Antibody substitutions at the surface of a Clostridium XRE-family regulator

The site on this target, a Clostridium transcriptional regulator with an XRE-family helix-turn-helix domain, poses a problem of mixed chemistry. Polar and charged groups, which are costly to bury without partners, lie beside exposed hydrophobic side chains, and the binder, an antibody Fv, has to accommodate both.

Target sequence: MRSNLVFARGEKSQQDVARDIGISQKTLSALERGYRNPSIDLMKKIQSYYQVSMITLFEDIFAF

Starting Fv: VH: EVQLVQSGAEVKKPGESLKISCKGSGYTFTSYSIGWVRQMPGKGLEWMGDIVPRNSRTYYSEKFKVQVTISADKSISTAYLQWSSLKASDTAMYYCARVNYWLNEGFDYWGQGTLVTVSS VL: DIVMTQTPLSLSVTPGQPASISCRSSQSLPEIFGLIFLHWYLQKPGQSPQLLIYELSNRFEGVPDRFSGSGSGTDFTLKISRVEAEDVGVYYCMQSLRRPPTFGQGTKVEIK

In silico complex, binder last:
């Protein structure tokens, strides 16, 4: 579970956010649960959408 | 054309309050964060903090978090930097800059700067 | 905080000659998925800073191709292949890997 990604979505539905970003709800759900990793371009799109760094949103990927 | 236009130069005395502004145009204001950067006379650049205008989330440098307040009014596409009590050491040029998350927080467009002079 | 250290602090260049500016970080800025969170700015005399290079090596729009960025780990370089009069000013590196973002102290480039 990527809690920072879920928190950034807040009260918006996965369906609405996925539509705004241009991905399926199923893909957003898998990203939030940590079953999939996004491409770099998708990470940039998501961080621009939420105005939160990809380092924060995908903490598990950027653990260093 | 992206523009950030800041309020004019200020001459103040120690202990006075001040609020300076940064108005964005030529882009969707709520889609980008606005950062504030200080440049003391003859010195380099110092990040002070930023704000997400859509929800007013702010992040401050530890150095500045008790010194200033960052705010925004998204209805008029404007961000603010304010002091409740200025000190002579606050004399500096203050820039606002647009934070571009596509560029991993590169500051892609900057305001013209607001010179603040605090002297007795 | 990640400290960014620039060398030299001042540089005098004959027009048409190359210039090289070094930036060193106190912590590694690793390449993660091809991304390095380092940017370069130019502040021309009497002007605001302007973005030159983002993510190590990408020129921002309108930036001439005589500017290039490179590096890895803790060591980064901005190069100007042929310095022109309009390139005069102070150059700053900045890291955006960890908050707070931090700038180098600047490198002043002058024409001699």
């Amino acid at each position: 579970m990527r809690s920072n990604l879920v928190f950034a979505r807040g009260e918006k539905s996965q369906q609405d956010v996925a539509r705004d970003i241009g991905i399926s709800q199923k893909t957003l759900s898998a990203l939030e649960r940590g079953y999939r990793n996004p491409s770099i371009d998708l990470m940039k799109k998501i961080q621009s959408y939420y105005q939160v760094s990809m380092i924060t949103l995908f903490e598990d990927i950027f653990a260093f | 054309e992206v523009q950030l236009v800041q309020s004019g130069a200020e001459v103040k005395k120690p202990g006075e309050s001040l609020k300076i502004s940064c108005k964005g145009s030529g882009y969707t204001f709520t889609s980008y964060s606005i950062g504030w950067v200080r440049q003391m006379p003859g010195k380099g650049l110092e990040w002070m903090g930023d704000i997400v205008p859509r929800n007013s989330r702010t992040y401050y440098s530890e150095k500045f978090k008790v010194q200033v307040t960052i705010s925004a009014d998204k209805s008029i596409s404007t961000a603010y930097l304010q002091w409740s009590s200025l000190k002579a050491s606050d004399t500096a040029m203050y820039y606002c800059a647009r934070v571009n998350y596509w560029l991993n927080e590169g500051f892609d467009y900057w305001g013209q700067g607001t010179l603040v002079t605090v002297s007795s | 905080d990640i400290v960014m250290t620039q060398t030299p602090l001042s540089l005098s260049v004959t027009p048409g000659q190359p210039a090289s500016i070094s930036c060193r970080s106190s912590q590694s800025l690793p390449e993660i998925f091809g991304l390095i969170f380092l940017h370069w700015y130019l502040q021309k005399p009497g002007q605001s800073p302007q973005l030159l290079i983002y993510e190590l090596s990408n020129r921002f729009e309108g930036v001439p191709d005589r500017f290039s960025g490179s590096g890895s780990g803790t060591d980064f370089t901005l190069k100007i292949s042929r310095v022109e009069a309009e390139d005069v000013g102070v150059y700053y590196c900045m890291q955006s890997l960890r908050r707070p973002p931090t700038f180098g102290q600047g490198t002043k480039v002058e024409i001699k």

Numbering is sequential along each chain and follows no antibody scheme. All structures are computed rather than measured, and each outcome comes from comparing predicted interfaces. Each variant is made from, and compared with, the best design so far, called the reference.

(1) Heavy-chain V52N with W102Y probably improves binding. In CDR-H2, N52 rests against target Q51, as valine does. In CDR-H3, Y102 keeps the tryptophan's contacts with target K44 and K45, gives up those with S48 and hydrogen-bonds to D41. The backbone of heavy-chain T30, S31 and S33 now bonds to target Q51, replacing a bond from heavy-chain Y32. Neither substitution can be credited alone, and both enter the reference.

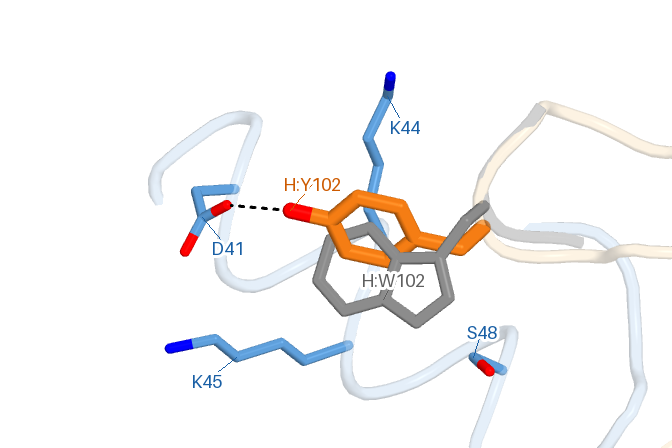
Heavy-chain W102Y, with the old side chain gray, the new one orange and target D41, K44, K45 and S48 blue. Each close-up shows one of several predicted models, with close polar atoms joined by dashes; only those that persist from model to model count as bonds in the text.

(2) Consider heavy-chain S33T, which is predicted to improve binding. Either residue at this CDR-H1 position hydrogen-bonds to target Q51 through both backbone and side chain, so the contacts do not explain the gain. Threonine's extra methyl group may help orient the hydroxyl. T33 is carried forward.

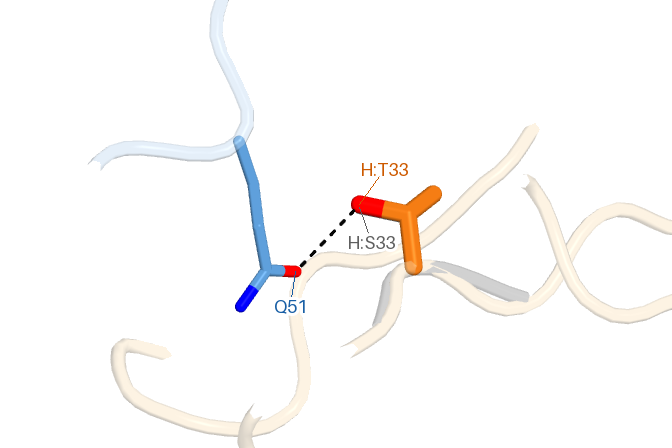
Heavy-chain S33T beside target Q51.

(3) The heavy-chain Y32K variant is expected to bind the target less well. Tyrosine only grazes target Q51, whereas lysine gains a backbone hydrogen bond to it. Since an added bond hardly explains a loss, the ring may serve to support CDR-H1 itself. Y32 stays.

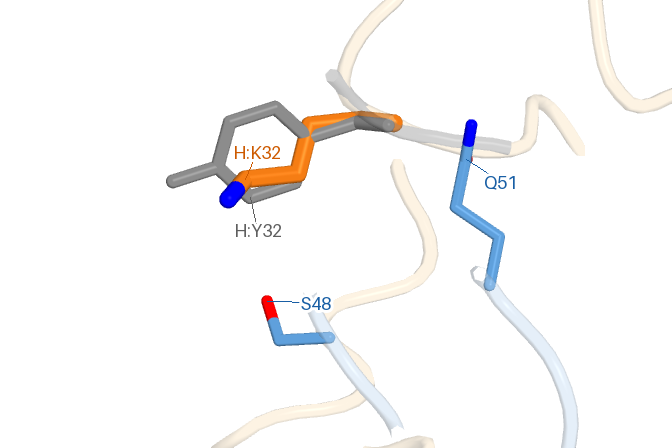
Heavy-chain Y32K with target S48 and Q51.

(4) As modelled, light-chain F37W is a gain for binding. Phenylalanine in CDR-L1 lies against target M54 and I55, and tryptophan keeps both while also reaching F62. Wider coverage of this hydrophobic patch plausibly outweighs the contact lost between light-chain F33 and target M43. W37 joins the reference.

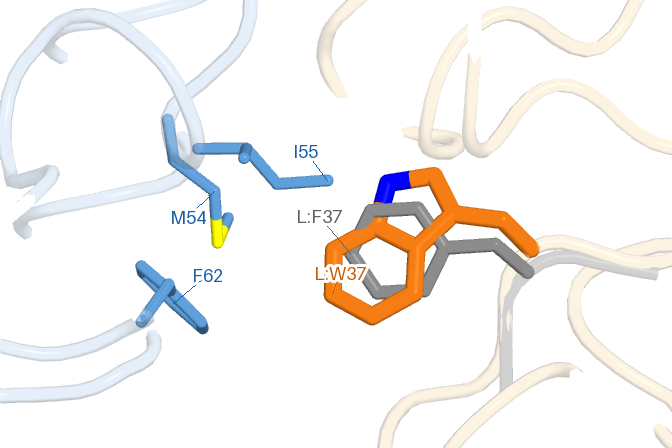
Light-chain F37W with target M54, I55 and F62.

(5) Heavy-chain Y101V is predicted to impair binding severely. This CDR-H3 tyrosine lies across target Q47, S48, Q51, V52 and S53, bonding through its backbone to Q47 and through its hydroxyl to the Q51 backbone. With valine, the antibody cannot be placed reliably, presumably because a short, nonpolar side chain cannot do the same work. The reference is unchanged.

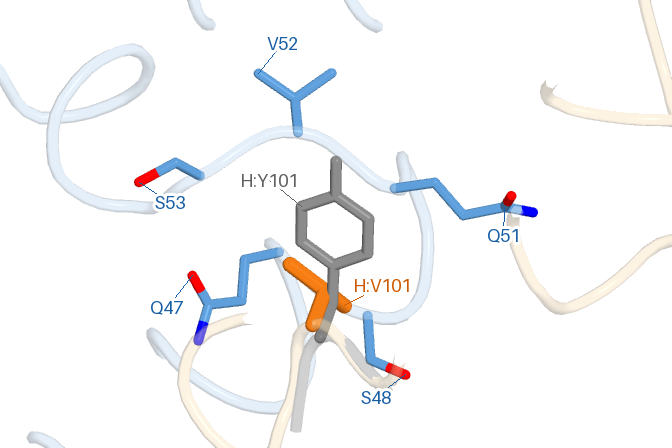
Heavy-chain Y101V laid onto the reference pose, with target Q47, S48, Q51, V52 and S53.

(6) Consider heavy-chain Y101S with light-chain R98F, a pair expected to worsen binding greatly. In the reference, R98 of CDR-L3 only brushes target F64, while Y101 is extensively engaged. No dependable complex emerges for the variant, which is dropped. Variant 5 suggests that losing the tyrosine could suffice, and the effect of R98F remains unknown.

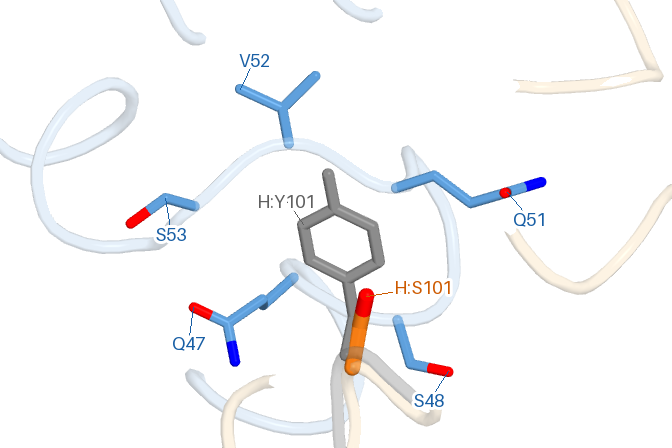
Heavy-chain Y101S with target Q47, S48, Q51, V52 and S53.

(7) The heavy-chain S31I and Y32G variant binds far worse in the prediction. I31 preserves the backbone bond to target Q51, and G32, like tyrosine, makes scant contact, but heavy-chain T30 loses its bond to Q51. Replacing a ring with flexible glycine may loosen CDR-H1, although isoleucine could also contribute. Neither is kept.

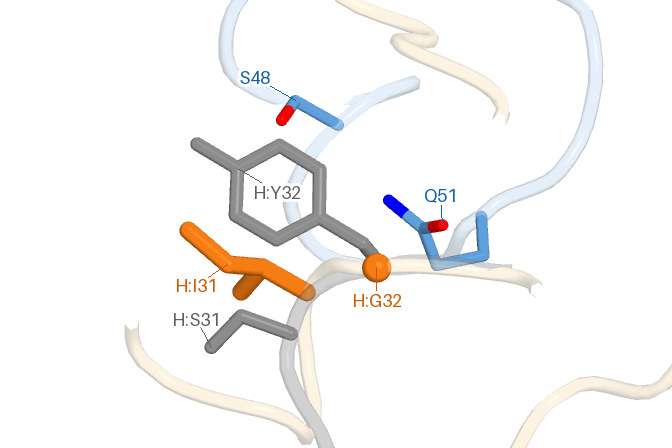
Heavy-chain S31I and Y32G with target S48 and Q51.

(8) By computation, heavy-chain E105R is a large loss for binding. This CDR-H3 glutamate makes only glancing contact with target S53, yet arginine leaves the complex without a reliable arrangement. So slight a contact does not explain the result, though the reversed charge or added bulk may disturb the loop. E105 stays.

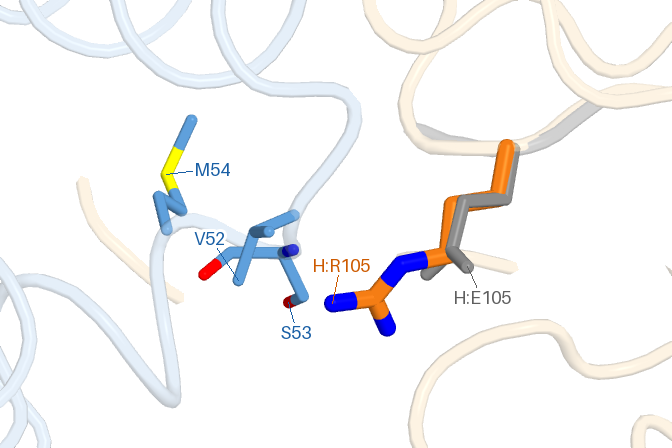
Heavy-chain E105R laid onto the reference pose, with target V52, S53 and M54.

(9) Heavy-chain Y102W, a reversion, makes little difference to predicted binding. Both rings lie against target K44 and K45, and both residues bond to K44 through their backbone. Tryptophan adds a backbone bond to target S48, while tyrosine's earlier bond to D41 is already absent from the reference. Either aromatic residue seems adequate, hinting that V52N mattered in variant 1, although the background has since changed. Y102 is retained.

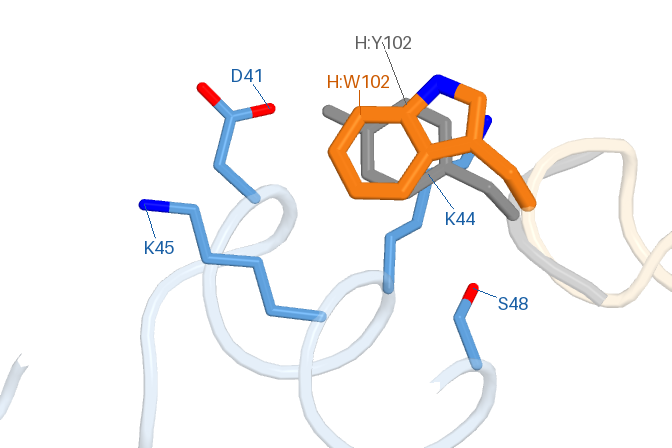
Heavy-chain Y102W with target D41, K44, K45 and S48.

(10) Consider heavy-chain T33N, which worsens modelled binding. Asparagine keeps a side-chain hydrogen bond to target Q51, and heavy-chain R54 gains one. However, the backbone bonds from heavy-chain positions 30, 31 and 33 disappear, as does the packing of N52. The longer amide seems to disrupt the close fit around the glutamine, and T33 stays.

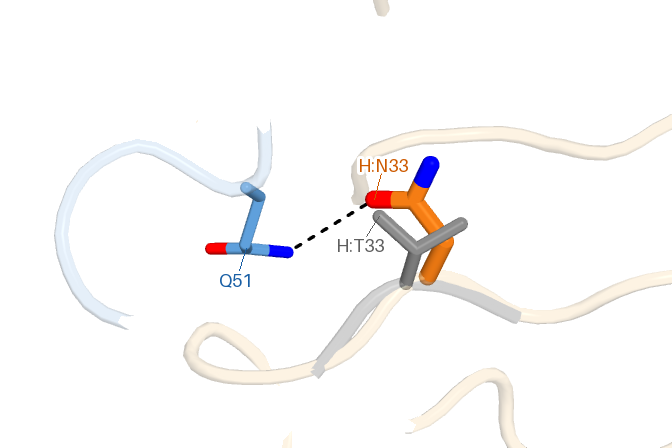
Heavy-chain T33N beside target Q51.

(11) The heavy-chain Y32F and R57K variant is expected to bind about equally well. F32 skims target Q51 as tyrosine does, while K57 in CDR-H2 gives up arginine's marginal contact with target V52. Heavy-chain S31 loses its bond to Q51, and light-chain F33 regains target M43. Alongside variants 3 and 7, this suggests that the ring at position 32 matters more than its hydroxyl. The reference stands.

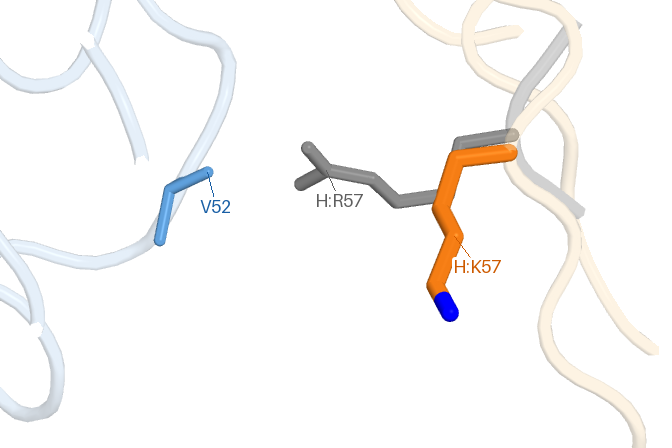
Heavy-chain R57K beside target V52.

(12) In the prediction, light-chain E55W is a major loss for binding. The CDR-L2 glutamate forms a salt bridge with target K44, and with tryptophan no trustworthy binding mode is found. Removing the lysine's charge partner, introducing a bulky ring or both may be responsible. E55 is retained.

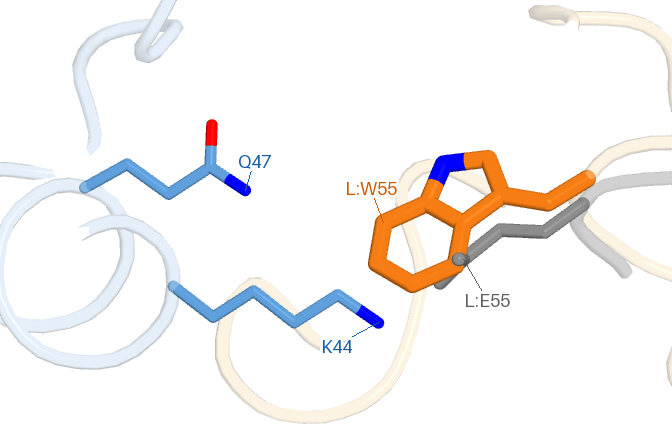
Light-chain E55W laid onto the reference pose, with target K44 and Q47.

(13) Heavy-chain Y102D with light-chain L35M is predicted to impair binding. Aspartate hydrogen-bonds to target S48 but abandons K44 and K45, forming no salt bridge despite its charge. Methionine in CDR-L1 covers target I40 and M54 as leucine does. Elsewhere, heavy-chain N52 bonds to the target Y50 backbone, light-chain F33 regains target M43, and heavy-chain R54 is relieved of its like-charge approach to target K12. Lost ring packing along the lysines is the likelier cause, but it is not isolated. Neither substitution is kept.

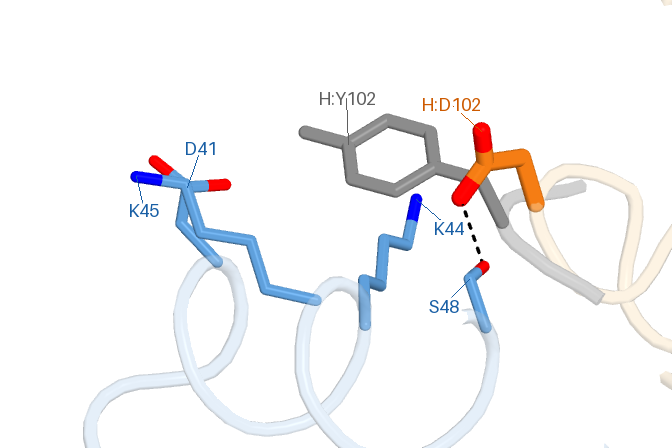
Heavy-chain Y102D with target D41, K44, K45 and S48.

(14) Consider heavy-chain Y102H with light-chain E55Y, which sharply worsens computed binding. Both original residues engage target K44, one by packing and a backbone bond, the other by charge, and the variant yields no credible complex. Loss of the salt bridge would fit variant 12, though histidine may add to the damage. The pair is dropped.

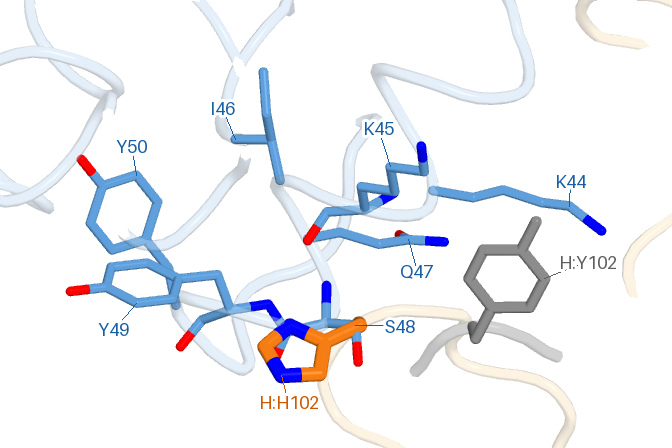
Heavy-chain Y102H laid onto the reference pose, with target K44 through Y50.

(15) The heavy-chain Y101M variant is expected to bind far worse. Methionine touches the same target residues as tyrosine and keeps the backbone bond to Q47, but lacks the hydroxyl that bonds to the Q51 backbone. Heavy-chain T30 and N52 also lose their contacts with Q51, and heavy-chain R54 its bond to the target Y49 backbone. The rigid ring and its hydroxyl thus appear to organize neighboring contacts. Y101 stays.

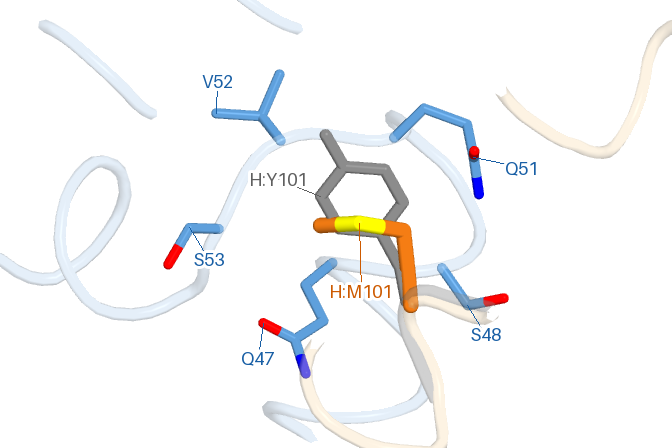
Heavy-chain Y101M with target Q47, S48, Q51, V52 and S53.

(16) As modelled, heavy-chain S31Q with Y101L is a large loss for binding. Leucine forfeits target S48 and the bond to the Q51 backbone, the antibody shifts, and heavy-chain positions 30, 31 and 33 stop bonding to Q51. New contacts from heavy-chain R57, Y102 and E105 to target F7, S48 and S53, respectively, do not compensate. The other replacements of Y101 implicate leucine without clearing S31Q. The reference stands.

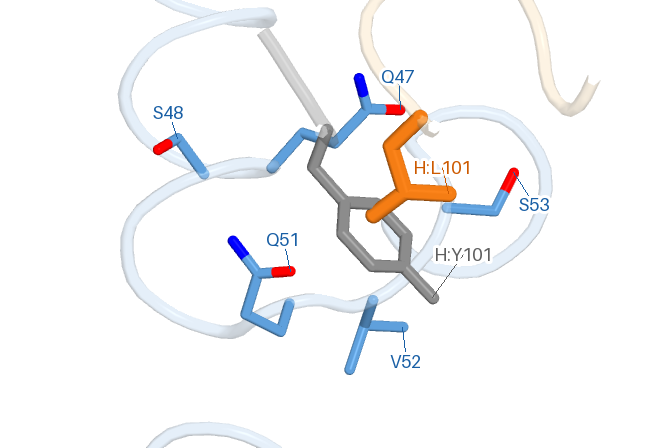
Heavy-chain Y101L with target Q47, S48, Q51, V52 and S53.

The best design overall is variant 4, which carries heavy-chain S33T, V52N and W102Y and light-chain F37W. Its interface is modelled with confidence, and it is predicted to bind far better than the starting Fv.

Final Fv: VH: EVQLVQSGAEVKKPGESLKISCKGSGYTFTSYTIGWVRQMPGKGLEWMGDINPRNSRTYYSEKFKVQVTISADKSISTAYLQWSSLKASDTAMYYCARVNYYLNEGFDYWGQGTLVTVSS VL: DIVMTQTPLSLSVTPGQPASISCRSSQSLPEIFGLIWLHWYLQKPGQSPQLLIYELSNRFEGVPDRFSGSGSGTDFTLKISRVEAEDVGVYYCMQSLRRPPTFGQGTKVEIK

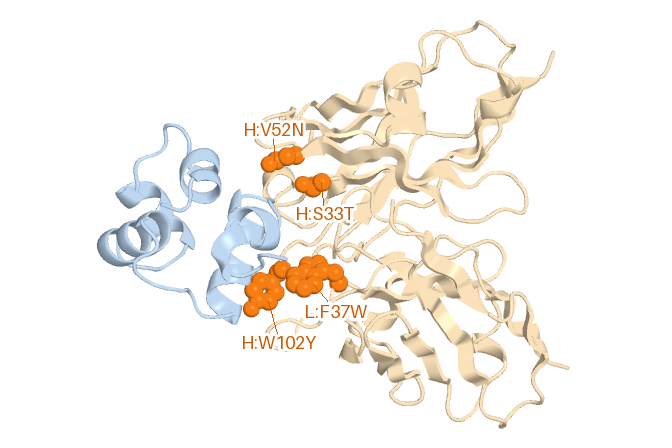
The final complex, with the target pale blue, the binder pale orange and side chains that differ from the start as orange spheres.

On the polar part of the site, the predictions favor a snug enclosure of target Q51, built from the CDR-H1 backbone, threonine at heavy-chain 33 and, above all, tyrosine at heavy-chain 101, with N52 alongside. At target K44 and K45, they favor a large aromatic residue at heavy-chain 102, with glutamate at light-chain 55 to pair with K44. On the hydrophobic part, they favor tryptophan at light-chain 37 against target M54, I55 and F62. Nonpolar light-chain P30, I32, F33, L35 and L97 complete that surface, although none is varied alone.

The predictions disfavor replacing heavy-chain Y101, exchanging light-chain E55 for an aromatic residue, or placing asparagine at heavy-chain 33. They also argue against losing the ring at heavy-chain 32 or introducing arginine at heavy-chain 105, even though both positions make little direct contact with the target.